The binder covered a surface formed by several β-strands, an adjacent helix and nearby loops of a bacterial PsbP C-terminal domain-containing protein. It was a helical minibinder of 64 residues, and each mutant was compared with the parent sequence, the best design up to that point. All structures and effects on binding were computed predictions rather than measurements.

Target sequence: MQKKTVLLILFFVLSLQPLYSQNPQWEKHTFENYEFEFKTPSNWNVTINDRASQIYVECYSPDNQIYFFITSAENEKKSSPDIVLSYLKVTYENCEFIREETKKINNVDFVFSSGINRMSEIQTYIKLGVGKHKDRIYMIDSGYSEVNSEDADDLLNDIINSVKAIH

Starting binder: MTVAQLLGEASRVAVFAELNAPNDGEETVEAAKRILKKVVRKLRNGEITLEEALAEAKEELSKL

A model of the two together, with the target as the first chain:
């Protein structure tokens, strides 16, 4: 094989390399039309459902053991976060909610309710949140299986703490 | 369908209810929660699809 031919092939391959870059640990997700952002590990599966006046984002860890769902919509009814949170709790009919918390995360005022959902032999830890910033409401539905509870809780909290309203 | 996916569908119904349900009057709010609980149970039991659940929630909540 001629040296010039090998060199050209190598140069061409190198010039076509995608950047295997490079911040493989965390990825920012920005939703300008809905005025918010958050971050996940870069290897998570993210599905976006945009339905005109609201967006629903579903995020799953690679092993499907941790999930983080967030939606944002205009708060036309001026609903209180506590009432909205009570509607989210309906989805967890067999959940024992054991911890309530009010927390400002970046520029969004959240109320959270956390509990243990016993749908099967394996427990699931659930964290529901409702945030308000200006005329928008943010709803978080998140959780993880008991099998990975220690690391999963820290990871989920890091995702939740990354939520930020964009004005 | 995983447990997490099924929970995501139920959460969409709850989000829809917030946008369409009353936000005052304790009795009316409790009635809305009862409607949502029924619809979510049907969805989880496979009795209805997500689209059917959203339609049922919209119809029942509009009567409040």
């Amino acid at each position: 094989m001629q040296k010039k031919t090998v060199l050209l092939i190598l140069f061409f391959v190198l010039s076509l390399q995608p950047l295997y870059s490079q911040n493989p640990q965390w990825e920012k997700h920005t939703f300008e039309n809905y005025e918010f952002e958050f971050k996940t590990p870069s290897n998570w599966n993210v599905t976006i459902n945009d339905r005109a006046s609201q967006i629903y984002v579903e995020c799953y860890s690679p092993d499907n053991q941790i999930y983080f769902f967030i939606t944002s919509a205009e708060n036309e009814k001026k609903s209180s976060p506590d009432i909205v949170l009570s509607y989210l709790k309906v989805t967890y009919e067999n959940c024992e909610f054991i911890r309530e918390e009010t927390k400002k995360i970046n520029n969004v005022d959240f109320v959270f309710s956390s509990g243990i959902n016993r749908m099967s032999e394996i427990q699931t830890y659930i964290k529901l949140g409702v945030g308000k910033h200006k005329d928008r409401i943010y709803m978080i539905d998140s959780g993880y299986s008991e099998v990975n509870s220690e690391d999963a809780d820290d990871l989920l909290n890091d995702i939740i703490n990354s939520v930020k309203a964009i004005h | 369908m995983t447990v997490a996916q099924l929970l995501g569908e139920a959460s969409r119904v709850a989000v829809f209810a917030e946008l369409n349900a009353p936000n005052d009057g304790e009795e009316t709010v409790e009635a809305a929660k009862r409607i949502l609980k029924k619809v979510v149970r049907k969805l989880r039991n496979g009795e209805i699809t997500l689209e059917e659940a959203l339609a049922e929630a919209k119809e029942e909540l509009s009567k409040l």

## Gly8Gln and Ala21Asn

In the binder's first helix, the backbone of Gly8 hydrogen-bonded to target Tyr56. Ala21, in the following loop, made a backbone hydrogen bond to target Lys77 and rested against Tyr87. Mutating both placed predicted binding far below that of the parent sequence. No reliable pose emerged, so crowding by either larger side chain remained only a possibility.

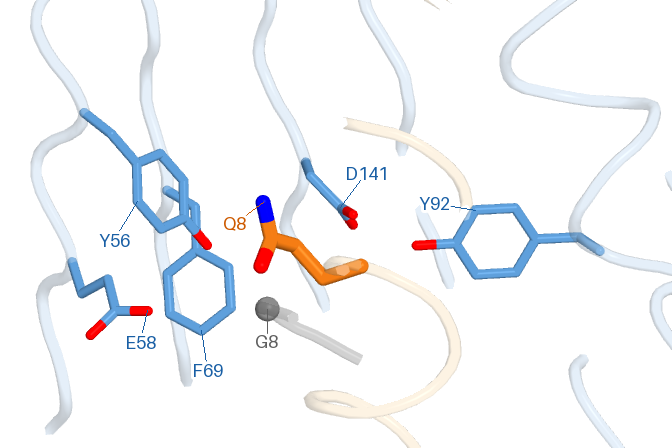
Gly8Gln is shown near target Tyr56, Glu58 and Phe69, with the old side chain gray, the new one orange and target residues blue. Throughout, dashed lines are the polar contacts of just the one model drawn; the description keeps to bonds found in a majority of the models.

## Gln5Pro and Leu36Met

Gln5 lay against target Tyr60, and Leu36, in the second helix, against target Tyr87 and Val90. The pair proved neutral for predicted binding and was not kept. Pro5 still touched Tyr60, while Met36 retained only Tyr87. Proline was probably tolerated because a helix's first turn needs no backbone amide hydrogen bonds.

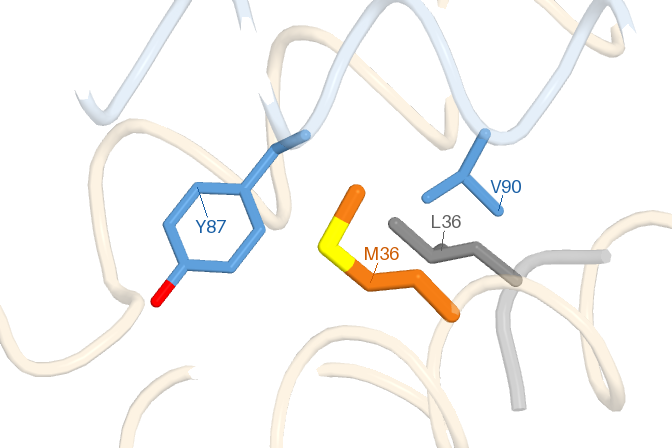
Leu36Met is shown with target Tyr87 and Val90.

## Leu7Tyr and Glu18His

In the first helix, Leu7 contacted target Tyr67 and Tyr92, while Glu18 hydrogen-bonded to target Ser79 and touched Val84. The outcome was a predicted gain in binding, and this mutant became the parent sequence. In a shifted pose, Tyr7 met target Thr91, Tyr92 and Met119. His18 kept the Ser79 bond, leaned on Tyr87 and added a backbone hydrogen bond to Lys77. Both rings may have suited this tyrosine-rich surface, but their contributions were not separated.

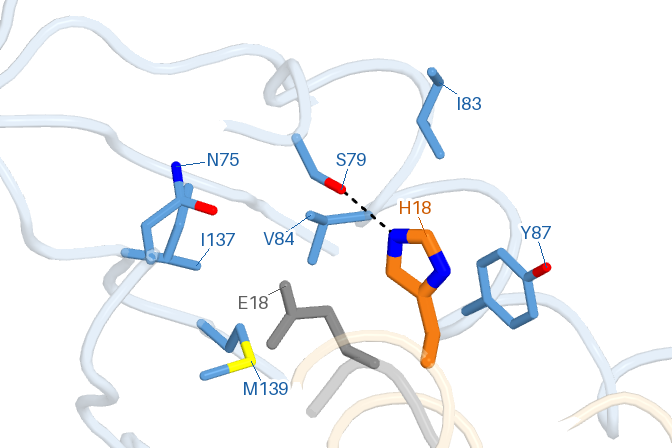
Glu18His is shown among target Ser79, Val84 and Tyr87.

## Arg12Gln and Leu19Gln

Arg12, in the first helix, lay on target Tyr56 and hydrogen-bonded to Gln54, close to the like charge of Arg51. Leu19 only grazed the target around Ala73 and Lys77. Together the mutations were expected to improve binding greatly, and both were carried forward. The pose shifted again: Gln12 hydrogen-bonded to target Arg51 and Glu58, while Gln19 made little contact. Binder Tyr7 and Ser11 gained hydrogen bonds to target Asn117 and Asp141, respectively. Relief of charge repulsion was one possible reason, although this pair alone could not establish it.

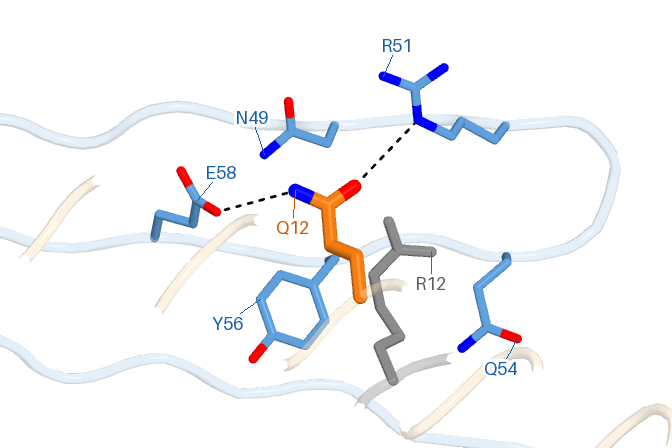
Arg12Gln is shown with target Arg51, Gln54, Tyr56 and Glu58.

## Gly8Asp and Glu9Arg

Gly8 now only brushed target Tyr56, Glu58 and Phe69, and Glu9 scarcely reached Glu58. These mutations essentially left predicted binding as it was and were dropped. Arg9 formed a salt bridge with target Glu58, but Asp8 found no stable partner and binder Tyr7 lost its bond to Asn117. Gains and losses may have cancelled. Glycine was evidently not indispensable at position 8.

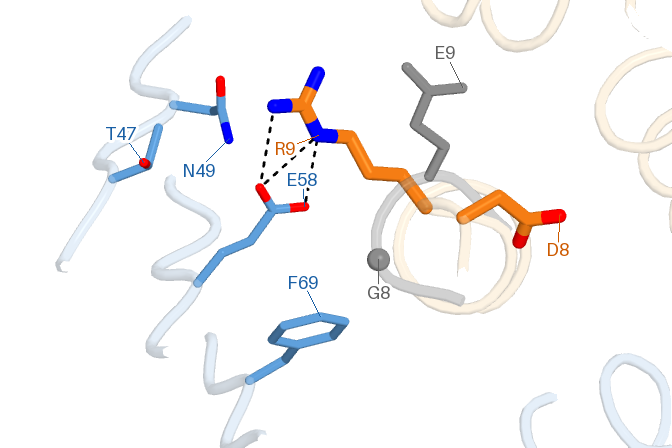
Glu9Arg and Gly8Asp are shown near target Asn49, Glu58 and Phe69.

## Asn23Asp

The loop residue Asn23 made only glancing contact with target Lys77. The mutant was classed as preserving predicted affinity and was not retained. Asp23 stayed equally peripheral, apparently too loosely placed to exploit the lysine's opposite charge.

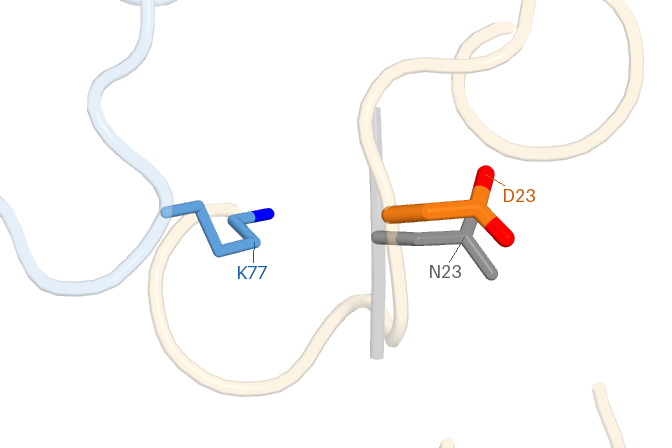
Asn23Asp is shown beside target Lys77.

## Glu9Gly and Lys37Tyr

Glu9 lay just within reach of target Glu58, and Lys37, in the second helix, rested on target Val90. Prediction placed the mutant level with the parent sequence, which was kept. The Gly9 backbone hydrogen-bonded to Glu58, and Tyr37 held Val90 while adding a hydrogen bond to target Glu93. Such bonds at the interface's edge probably offered little over bonds to water.

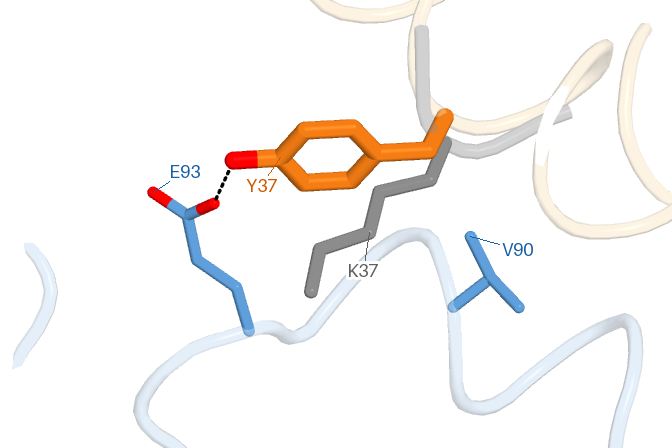
Lys37Tyr is shown with target Val90 and Glu93.

## Gln12Arg

Gln12 hydrogen-bonded to target Arg51 and Glu58 and lay on Tyr56. Restoring arginine amounted to a neutral mutation for modelled binding, and glutamine stayed. Arg12 again approached Arg51, but formed a possibly compensating salt bridge with Glu58. Because this mutant still carried Gln19, it pointed to Leu19Gln as the main source of the earlier large gain, an effect that the sparse contacts of Gln19 did not explain.

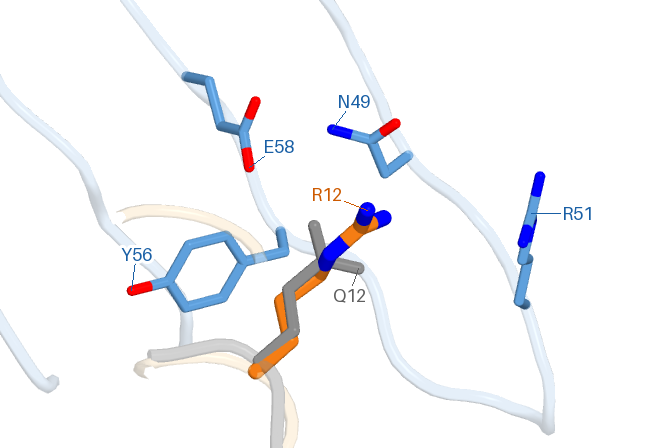
Gln12Arg is shown with target Asn49, Arg51, Tyr56 and Glu58.

## Thr2Asn

Thr2, ahead of the first helix, lightly touched target Asn64. The result was no real change in predicted binding, and the mutation was set aside. Asn2 settled against Asn64, but a polar contact at the end of the chain probably contributed little.

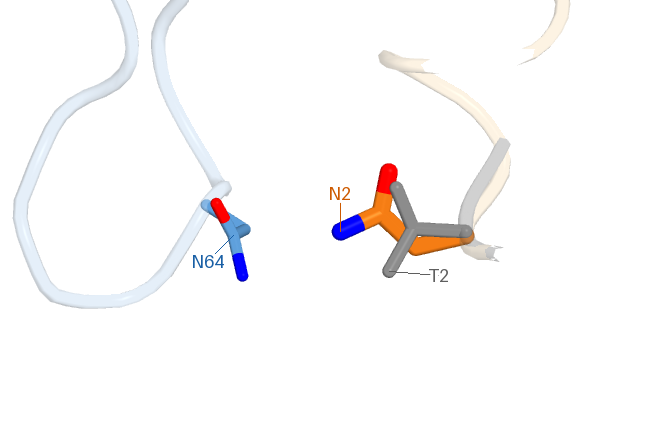
Thr2Asn is shown beside target Asn64.

## Tyr7Arg and Ala32Thr

Tyr7 lay against target Tyr92 and hydrogen-bonded to Asn117, while Ala32, in the second helix, touched target Tyr87. The mutations were expected to leave binding unchanged and were not adopted. Thr32 kept its contact. Arg7 stretched along target Phe69, Thr91 and Tyr92, hydrogen-bonding to the latter two and forming a salt bridge with Asp141. A long side chain with a polar tip could apparently substitute for the ring.

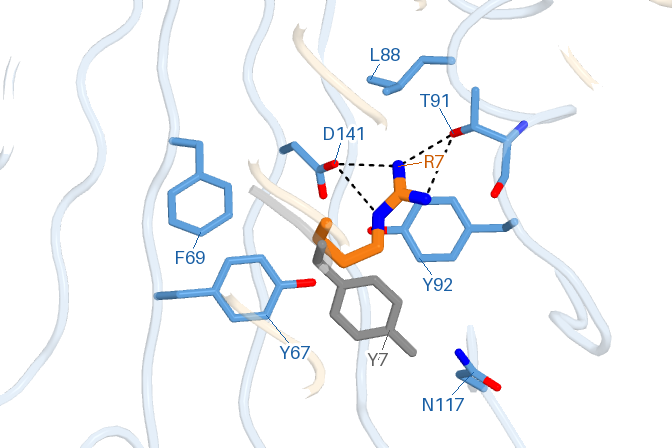
Tyr7Arg is shown among target Phe69, Thr91, Tyr92, Asn117 and Asp141.

## Gly8Ile and Ala14Ile

Gly8 skimmed the target strands around Tyr56, and Ala14, further along the first helix, sat against target Leu88. The pair sharply reduced predicted binding and was discarded. Ile8 touched Tyr56, and Ile14 met target Tyr87, Leu88 and Thr91. However, binder Ala10 and Ser11 lost packing with target Thr91 and Asp141, and binder Glu51 lost its salt bridge to target Arg51. The branched side chains may have propped the helix away from the surface, though neither was tested alone.

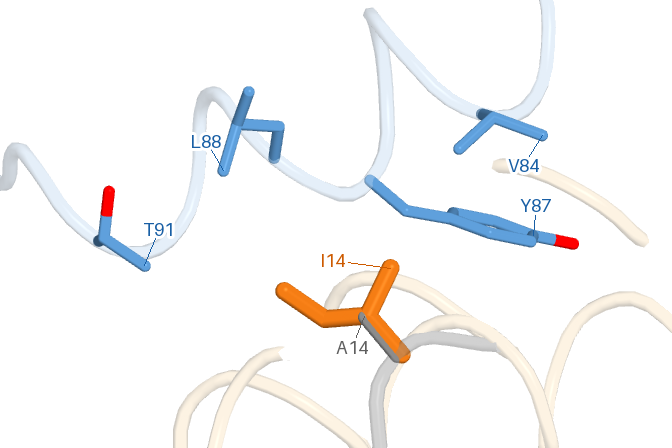
Ala14Ile is shown with target Tyr87, Leu88 and Thr91, the old binder laid onto the new pose.

## Val3Ile and Ala10Gly

In the first helix, Val3 had no consistent target partner, and Ala10 touched target Thr91. Predicted affinity was preserved, and the parent sequence stood. Ile3 reached target Ser120, while Gly10 largely withdrew from Thr91. The two small changes may have offset each other, or neither mattered much.

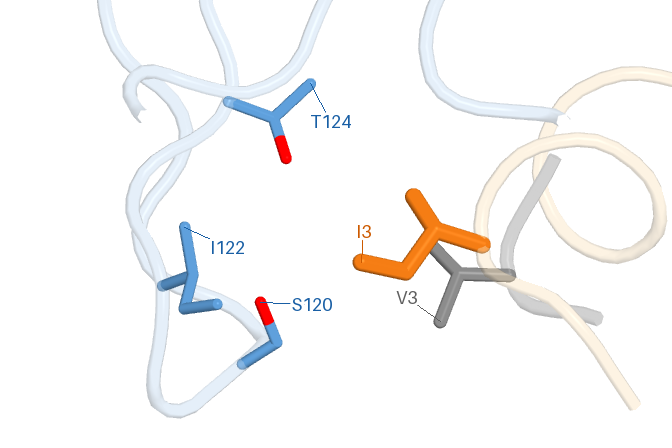
Val3Ile is shown near target Ser120, Ile122 and Thr124.

## Gln12Val

Gln12 bridged target Arg51 and Glu58 while resting on Tyr56. Valine here came out level with the parent sequence in predicted binding and was not kept. It lost both hydrogen bonds but still covered Tyr56. Since glutamine, arginine and valine fared alike, their shared packing on that ring seemed more relevant than any polar bond.

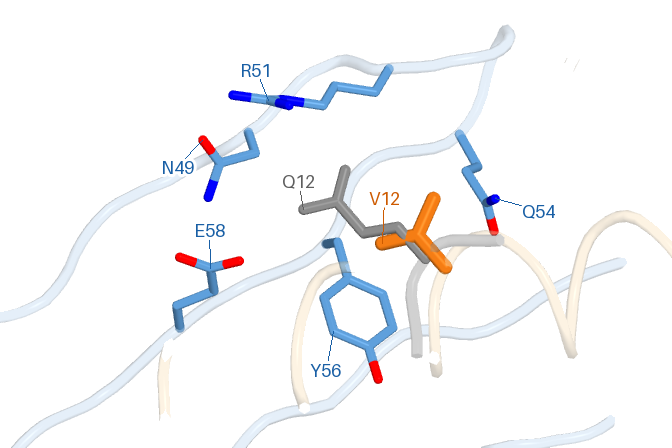
Gln12Val is shown with target Arg51, Tyr56 and Glu58.

## Lys37Val

Lys37 leaned on target Val90. Its replacement was neutral for computed binding, so lysine remained. Val37 kept the same contact, suggesting that neither length nor positive charge was needed.

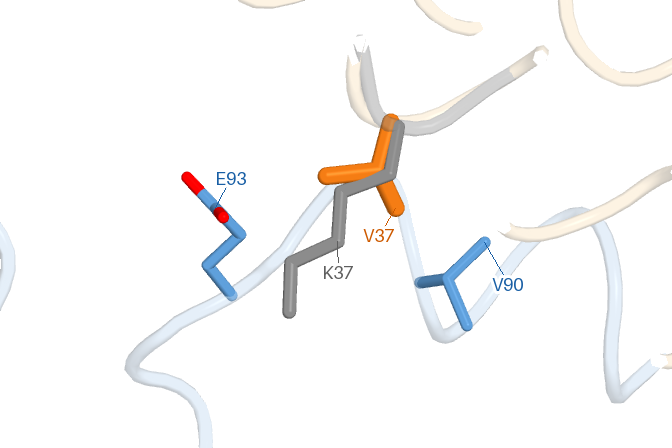
Lys37Val is shown with target Val90 and Glu93.

## Ser11Tyr

Ser11, midway along the first helix, touched target Tyr56 and Asp141 and hydrogen-bonded to the latter. The mutation brought a predicted gain in binding and entered the parent sequence. Tyr11 lost that bond but packed among target Tyr56, Phe69, Ile70, Leu88 and Asp141, and hydrogen-bonded to the backbone of Thr71 and Met139. It probably filled a hollow that serine had left open, with its hydroxyl anchored to the strands.

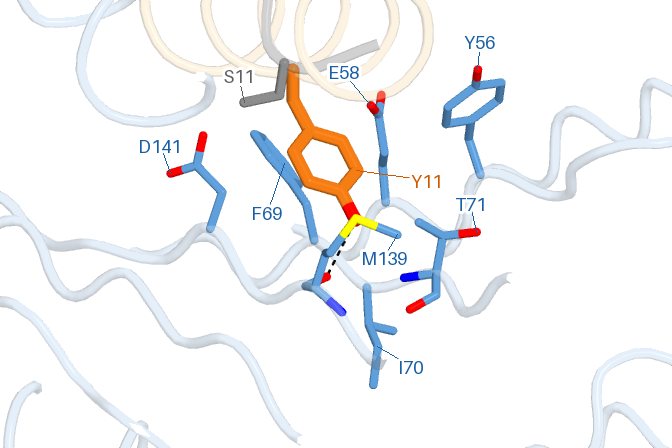
Ser11Tyr is shown among target Tyr56, Phe69, Thr71, Met139 and Asp141.

## Lys37Asp

Lys37 now touched both Val90 and Glu93 of the target. Reversing its charge was expected to leave binding much the same, and the mutation was not kept. Asp37 retained Val90 despite lying near the like charge of Glu93, probably because water screened the repulsion at this edge.

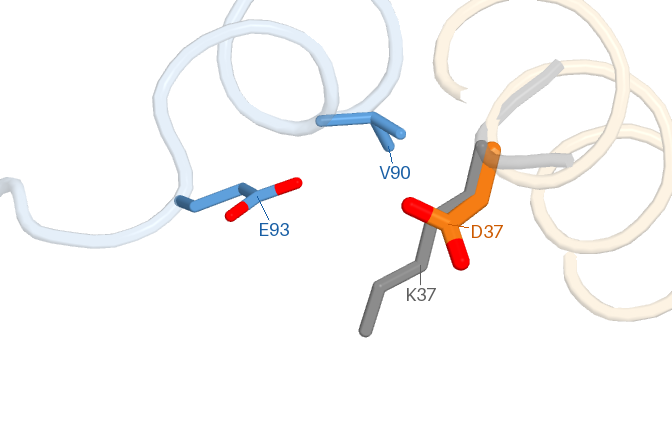
Lys37Asp is shown with target Val90 and Glu93.

## The resulting binder

The best design carried Leu7Tyr, Ser11Tyr, Arg12Gln, Glu18His and Leu19Gln. It was predicted to bind far better than the starting binder, with a confidently modelled interface.

Final binder: MTVAQLYGEAYQVAVFAHQNAPNDGEETVEAAKRILKKVVRKLRNGEITLEEALAEAKEELSKL

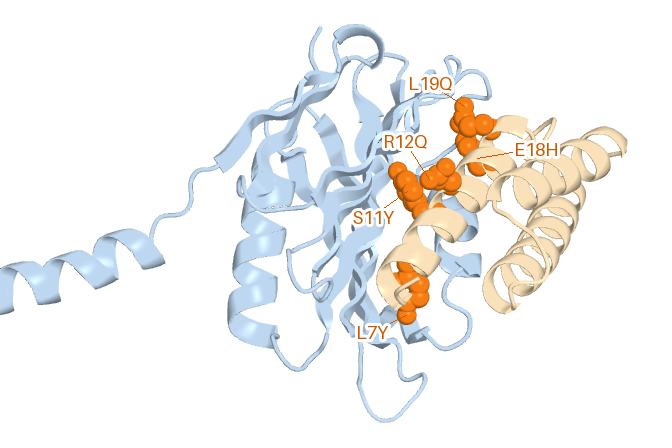
The final complex is shown with the target pale blue, the binder pale orange and side chains that differ from the start as orange spheres.

The predictions favored a closely seated first helix with tyrosine at binder position 11, packing among target Tyr56, Phe69 and Leu88 and bonding to the strand backbone. They also favored a large, polar-tipped residue at position 7 beside target Tyr92 (tyrosine or arginine) and histidine at 18 between target Ser79 and Tyr87, although the gain from these two positions arose jointly. Glutamine appeared preferable to leucine at 19. In the second helix, binder Val29, Ala32, Lys33 and Leu36 covered target Tyr87, supplying largely nonpolar contact.

Position 12 accepted varied side chains that lay on target Tyr56, position 37 accepted every residue tried, and extra polar contacts at the periphery brought no predicted benefit. The changes to avoid were the paired enlargements of binder Gly8 with Ala14 or Ala21. Although aspartate was tolerated at 8 alongside Arg9, the predictions favored keeping these three positions small.